The target is a bacterial 4-vinyl reductase 4VR domain-containing protein, possibly just one domain of it.

Target sequence: MVDVDILLIAFVDTIEGVKNLIGERGAGAVLRDAGRHSGPKLLESLIGKLPEEVDKDTALRRTVAILKELGFADEINYEDNRIVIKNDVFTEAVREDVNVQTPVVYFLAGLVEGFVQFMSNDKVVLKPVKAQKGYVELEVNP

Starting binder sequence: GRRRRRRGRRVLLALVIKIFYLYFLAYFLLYLKRENGDDDDDDDEEKVEKLIEELLDKNPDEIEELRKILRKVLN

Structure prediction before any mutation:
């Protein structure tokens, strides 16, 4: 079994390679799309269709709970139209400085967008408003 | 104990990260093909879906654990 830390480093370093090939904004867009696709596909593959749609706010709260339970971060809170993520496995694996343009931050944003779309059939936009290694703030529908 | 629980959750996380990594590669490959002209998108996506299905089939106990976690949160 490959250790998750090695897998995360490989994932993040591949993203850095993509960034070097197509630029930071292009890599961010690719990662956001990958997140938007990956979330719904994961849920559909594991649990199929949900019995009931939930409203957007409930979907956001459940998304936070999923990320917590799967171990993506030490703390994740949704309050005041923001999701605050602390010690997440993705930005912790980045060897360079992390900021709001860092592509893996957009993978996180896309993942949340995808989970919420799956649960609520509603579109949300998550904008990174603050980012550093181990700390991400996403604003909902800015 | 607590060490045993933490190692079990890392295995589940690794599985989910593998799935995300495969979808990331698929979307990057689609991006490259669109930049370099027309290509057969159906073959690439289908290949990734097959790899994910194989991954799920090879890890039935972990998948059952993931389903339990997701059902608990979604209910």
């Amino acid at each position: 079994m490959v250790d998750v830390d090695i897998l995360l480093i490989a994932f993040v370093d591949t993203i850095e390679g993509v960034k070097n090939l197509i630029g930071e904004r292009g890599a961010g867009a690719v990662l956001r799309d990958a997140g938007r696709h990956s979330g719904p596909k994961l849920l559909e593959s594991l649990i199929g269709k949900l019995p009931e749609e939930v409203d957007k706010d409930t979907a956001l709260r459940r998304t936070v709970a999923i990320l917590k339970e799967l171990g993506f971060a030490d703390e994740i809170n949704y309050e005041d139209n923001r999701i605050v993520i602390k010690n997440d496995v993705f930005t912790e694996a980045v060897r360079e400085d992390v900021n709001v343009q860092t592509p893996v931050v957009y993978f996180l944003a896309g993942l949340v967008e995808g989970f919420v779309q799956f649960m609520s059939n509603d579109k949300v936009v998550l904008k990174p408003v603050k980012a550093q290694k181990g700390y991400v703030e996403l604003e909902v529908n800015p | 104990g607590r060490r045993r629980r933490r190692r079990g959750r890392r295995v589940l996380l690794a599985l989910v990260i593998k799935i995300f990594y495969l979808y990331f590669l698929a979307y990057f490959l689609l991006y490259l093909k669109r930049e370099n002209g027309d290509d057969d998108d159906d073959d690439d996506e289908e290949k990734v879906e097959k790899l994910i299905e194989e991954l799920l089939d090879k890890n039935p106990d972990e998948i059952e654990e993931l389903r339990k976690i997701l059902r608990k949160v979604l209910n």

All structures and effects on binding described here are a model's predictions, presumably reasonable ones, and none has been measured.

The first trial is Arg71Met, which is predicted to bind the target just like the parent sequence, the best design so far. In the binder's third helix, Arg71 only brushes target Leu46 and Ile47, while methionine settles against Ile47. An uncharged side chain suits these greasy neighbours, but the contact seems too peripheral to matter, and the arginine stays.

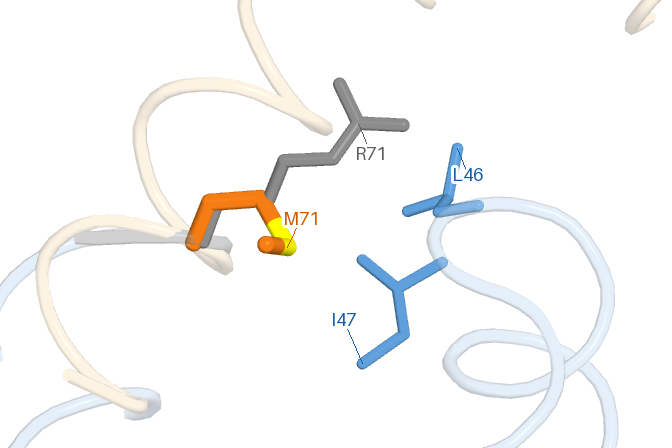
Arg71Met beside target Leu46 and Ile47, with the old side chain in gray, the new one in orange and target residues in blue. Here and below, any dashes link polar atoms that lie close in one sampled model; some don't hold up in repeat predictions, and the text doesn't count them.

The next trial, Arg9Lys, seems binding-neutral in the model. Arg9, in the binder's first helix, forms a salt bridge with target Glu69 and a hydrogen bond to its backbone. Lysine reproduces both, so either cation apparently serves. The parent sequence is kept.

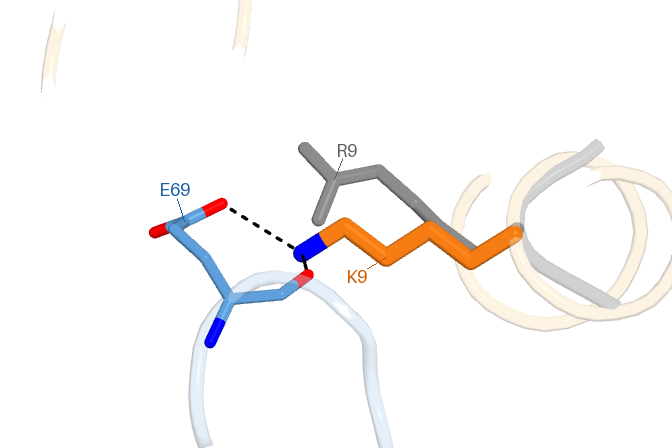
Arg9Lys with target Glu69.

With Asn59Phe, predicted binding stays put. This binder loop residue goes from grazing target Met1 to resting its ring against it, while binder Lys18 loses touch with target Leu7. Covering a chain terminus, which is often mobile, may be worth little, and the change is dropped.

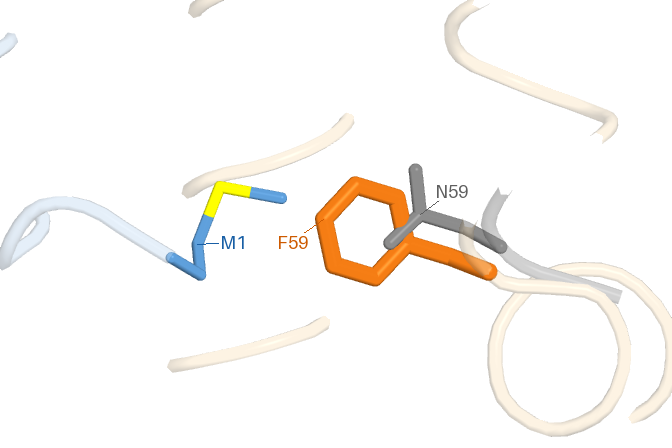
Asn59Phe next to target Met1.

On this prediction, Ile17Val would make binding no different. Ile17 reaches from the first helix into a hydrophobic pocket of target Leu7, Leu8, Phe72 and Phe90. Valine, one carbon shorter, keeps the leucines but falls short of the phenylalanines. That reach appears dispensable, though nothing is gained and isoleucine remains.

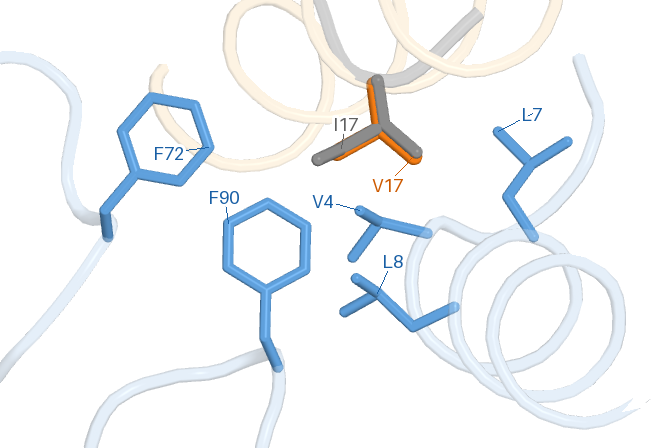
Ile17Val among target Val4, Leu7, Leu8, Phe72 and Phe90.

Relative to the parent sequence, Tyr31Trp is expected to bind about the same. Both rings lie against target Ile22 and Val30, toward the far end of the binder's first helix. The larger indole finds no new partner and is not adopted.

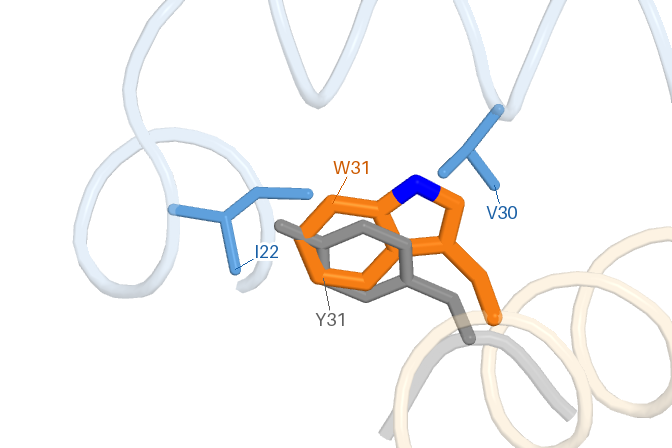
Tyr31Trp against target Ile22 and Val30.

The Ile17Trp/Lys18Trp/Tyr27Asn variant shows far poorer predicted binding. Trp17 gives up target Phe72 but adds Phe11, Val89 and a hydrogen bond to the Leu7 backbone. Trp18 spreads from target Leu7 onto Val2, and Asn27 still meets target Ala34 and His37, though without a ring to cover them. Further along the binder, Tyr21 loses its backbone hydrogen bond to target Ala10 and its packing against Thr14, while Phe24 trades target Ile15 for Ala34.

Two adjacent tryptophans may be shifting the helix in its groove, although the three changes cannot be separated. Extra contacts need not mean a better fit, and the variant is discarded.

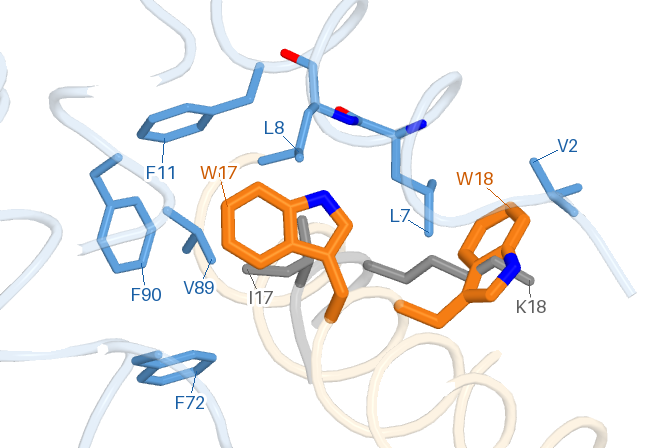
Ile17Trp/Lys18Trp with target Val2, Leu7, Leu8, Phe11, Phe72, Val89 and Phe90.

Val11Trp/Leu70Ile/Leu74Glu is predicted to bind the target much more loosely. Trp11 makes fuller contact with target Met1 than valine does, and Ile70 keeps the leucine's partners, target Leu43, Leu46, Ile47 and Ile66. The conspicuous difference is near the end of the third helix, where Glu74 holds on to target Arg62 but abandons Ile47 and Met119. Binder Ile17 also slips away from target Phe72 and Phe90.

A carboxylate is costly to bury in a hydrophobic site, and this one forms no salt bridge with the arginine in return. That makes it my main suspect, though it is not tested alone. None of these changes is kept.

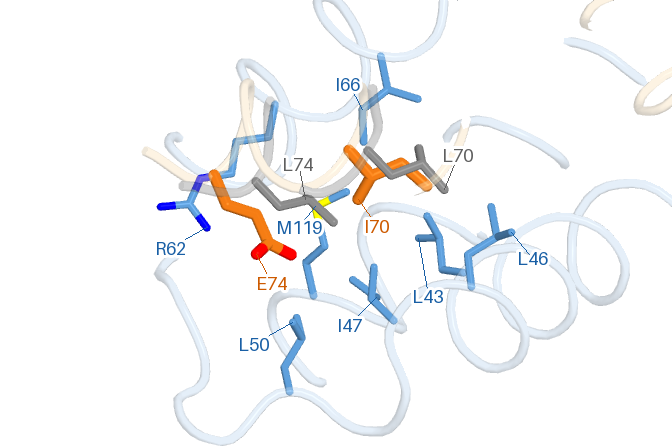
Leu70Ile/Leu74Glu with target Leu43, Leu46, Ile47, Leu50, Arg62, Ile66 and Met119.

Val11Lys looks neutral for predicted binding. Valine and lysine both just skim target Met1, so this first-helix position is probably exposed enough to tolerate a charge. The parent sequence stands.

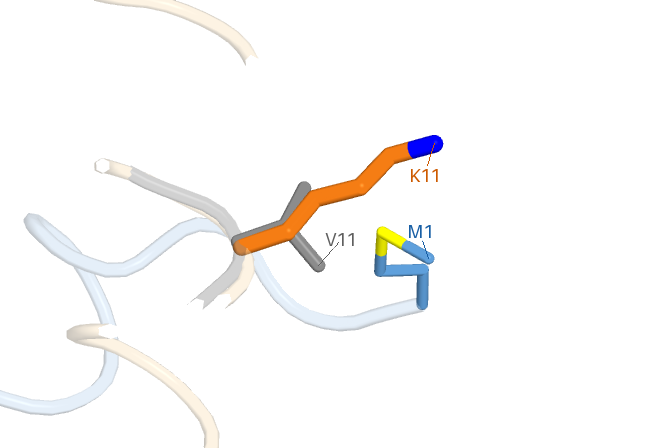
Val11Lys near target Met1.

With Arg9Lys/Ala14Phe/Val73Ile, predicted binding goes up. Lys9 keeps the salt bridge to target Glu69 but loses the backbone hydrogen bond. Where Ala14 touches only target Val4, phenylalanine also covers Val2 and Leu7. In the third helix, Ile73 keeps the valine's contacts with target Arg62, Ala65, Ile66 and Glu69 and adds a backbone hydrogen bond to Arg62. Elsewhere, binder Ile17 and Phe20 pick up target Phe11 and binder Ile19 reaches target Leu42, while a few other contacts lapse.

Since Arg9Lys is neutral alone, the added hydrophobic bulk at 14 or 73 is the likelier cause, but neither is isolated. All three changes enter the new parent sequence.

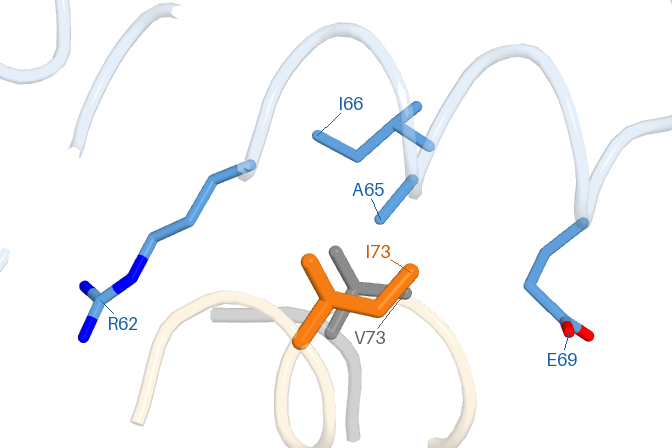
Val73Ile with target Arg62, Ala65, Ile66 and Glu69.

On this prediction, Phe20Leu would make binding stronger. Position 20 sits in the middle of the first helix, surrounded by target Phe11, Ser38, Leu42, Phe72 and Leu111, and leucine keeps all of these partners. What differs is its surroundings: binder Phe24 gains a backbone hydrogen bond to target Ser38 and reaches Phe107, while leaving Thr14. Binder Ile17 loses target Phe90, and binder Leu66 loses target Leu46.

My reading is that the rigid ring is a little large for this pocket, and that leucine fills it while letting the helix seat more comfortably. Here the gain belongs to a single change, which is carried forward into the parent sequence.

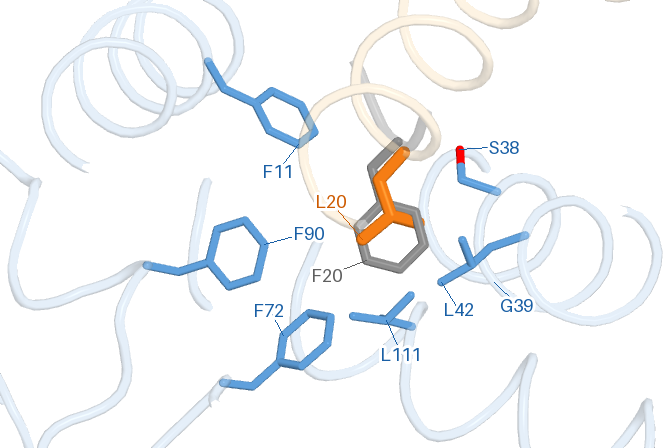
Phe20Leu amid target Phe11, Ser38, Gly39, Leu42, Phe72, Phe90 and Leu111.

Compared with that parent sequence, Tyr21Phe/Glu45Leu/Asn75Leu probably binds the same, going by the model. Phe21 keeps the ring contacts with target Leu7, Ala10, Phe11 and Thr14, but cannot make the hydroxyl's hydrogen bonds to Thr14 and the Ala10 backbone. Leu45, in the second helix, forfeits a salt bridge with target Lys41. At the binder's C-terminus, Leu75 meets target Pro51, whereas asparagine only grazes Arg62. These differences are either small or offsetting, and the set is not retained.

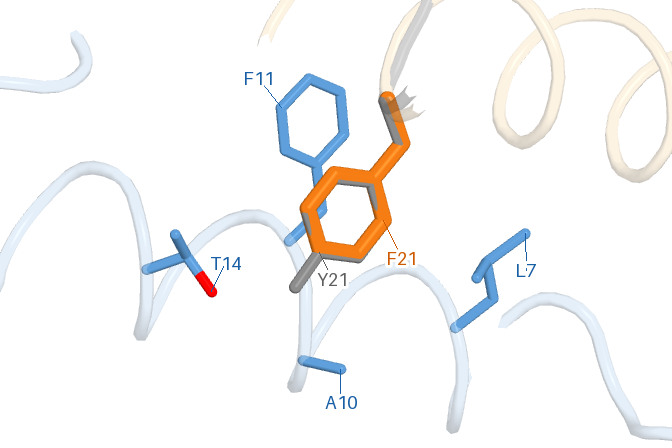
Tyr21Phe with target Leu7, Ala10, Phe11 and Thr14.

The Tyr21Phe variant on its own shows unchanged predicted binding. Again the ring stays in place and the hydrogen bonds disappear, and binder Val11 drifts off target Met1. The hydroxyl evidently contributes little overall, perhaps because its bonds only repay the cost of taking it out of water. Tyrosine stays.

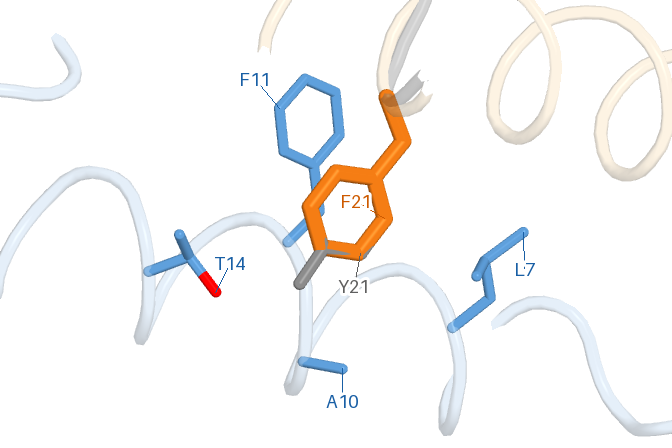
Tyr21Phe as a single change, beside target Leu7, Ala10, Phe11 and Thr14.

Phe14Leu/Tyr21Lys/Leu32Ala is predicted to bind the target more loosely. Leu14 keeps target Val4 and Leu7 but releases Met1 and Val2, and Ala32 loses the leucine's glancing contact with target Ile22. Lys21 retains only target Phe11, giving up Leu7, Ala10, Thr14 and both hydrogen bonds. Binder Phe24 also loses its bond to target Ser38, and binder Phe28 leaves target Leu21.

Since the hydroxyl at 21 is dispensable, exchanging the ring for a charged chain on this largely nonpolar surface is a plausible cause. The other changes may share in it, and all are rejected.

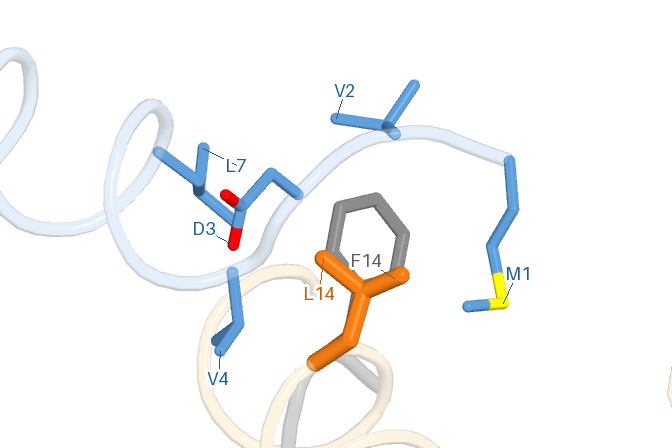
Phe14Leu with target Met1, Val2, Asp3, Val4 and Leu7.

Tyr21Phe/Glu35Lys/Glu45Leu seems to leave modelled binding where it is. Phe21 behaves as before, and Lys35 just reaches target Ile22 from a first-helix position that otherwise makes no lasting contact. Binder Tyr27 gains a hydrogen bond to target Asp33. Leu45 again removes a salt bridge to target Lys41 without evident penalty, possibly because binder Glu49 pairs with the same lysine. The parent sequence is unchanged.

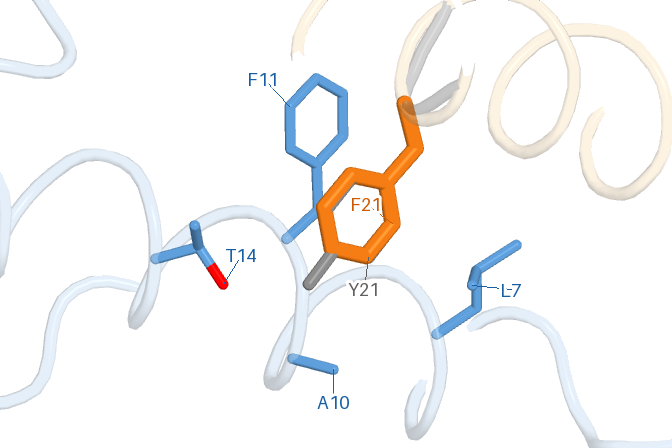
Tyr21Phe and the neighbouring target residues Leu7, Ala10, Phe11 and Thr14.

With Arg4Thr/Phe14Ala/Tyr21Phe, computed binding holds level. Binder position 4 stays clear of the target with either side chain. Ala14 falls back to target Val4 alone, and Phe21 loses target Leu7 along with the hydrogen bonds, although binder Lys18 moves back onto that leucine.

So the large ring at 14 is not essential in this background. That hints at Ile73 as a source of the earlier gain and strengthens the suspicion against Lys21, without proving either. These changes are not taken up.

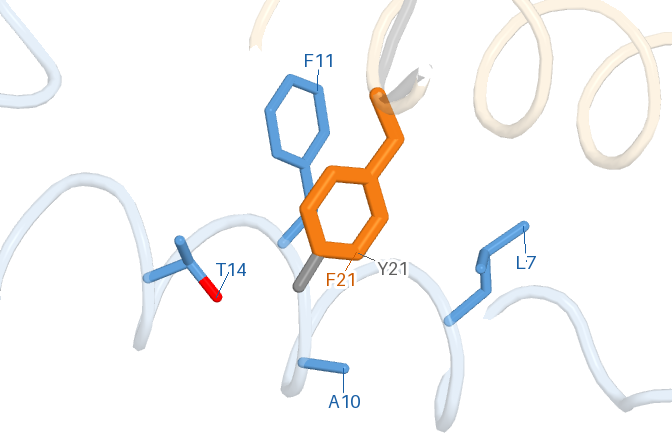
Tyr21Phe against target Leu7, Ala10, Phe11 and Thr14.

On this prediction, Tyr21Phe/Lys72Arg/Asn75Leu would make no difference to binding. Phe21 keeps its ring contacts without the hydrogen bonds, and Leu75 again finds target Pro51. Arg72, in the third helix, forms a salt bridge with target Glu69 where lysine has no stable partner. Such an ion pair at the rim probably competes with water and earns little, and the parent sequence is retained.

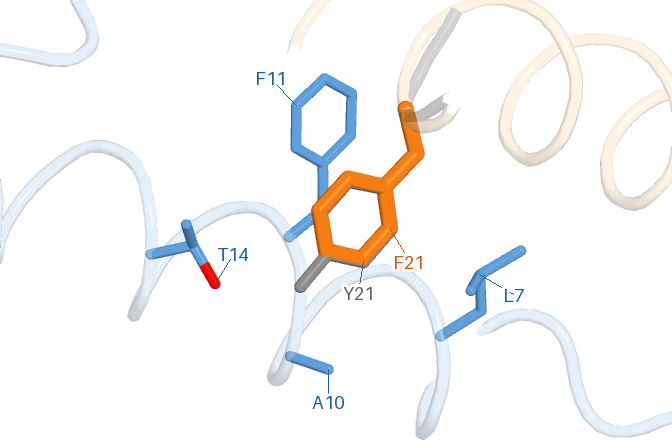
Tyr21Phe shown with target Leu7, Ala10, Phe11 and Thr14.

The best design overall is therefore the starting binder with Arg9Lys/Ala14Phe/Phe20Leu/Val73Ile. It is predicted to bind better than the start, and its interface is modelled with confidence.

Final binder sequence: GRRRRRRGKRVLLFLVIKILYLYFLAYFLLYLKRENGDDDDDDDEEKVEKLIEELLDKNPDEIEELRKILRKILN

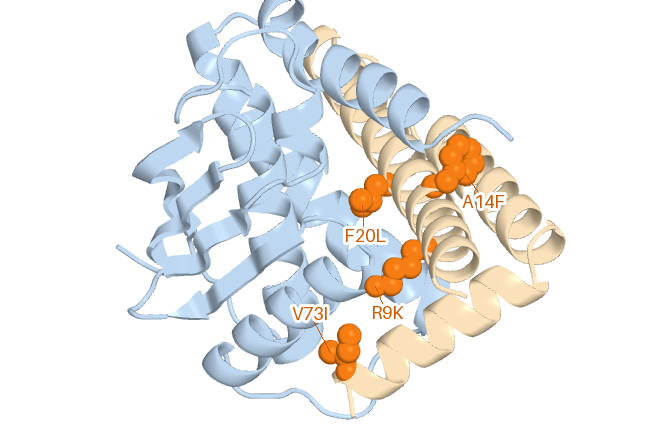
The whole final complex, with the target in pale blue, the binder in pale orange and the side chains that differ from the start as orange spheres.

For this target, the predictions favor a long, well-fitted hydrophobic face on the first helix, carried by binder positions 13, 16, 17, 20, 21, 24, 27, 28 and 31, several of which are never varied. Leucine is preferred to phenylalanine at 20, isoleucine or valine suits 17, and 21 appears to want an aromatic ring, with or without the hydroxyl. The third helix supplies a second anchor, where the favored design sets aliphatic Leu70, Ile73 and Leu74 against the patch around target Ile47 and Ile66.

The rim is more forgiving. Either arginine or lysine at binder position 9 can pair with target Glu69, and extra salt bridges or contacts with target Met1 bring no clear predicted gain. What the predictions argue against, with the caveat that each comes from a combined change, is crowding 17 and 18 with tryptophans, stripping the ring from 27, and putting a charge at 21 or 74 where the target offers a hydrophobic surface.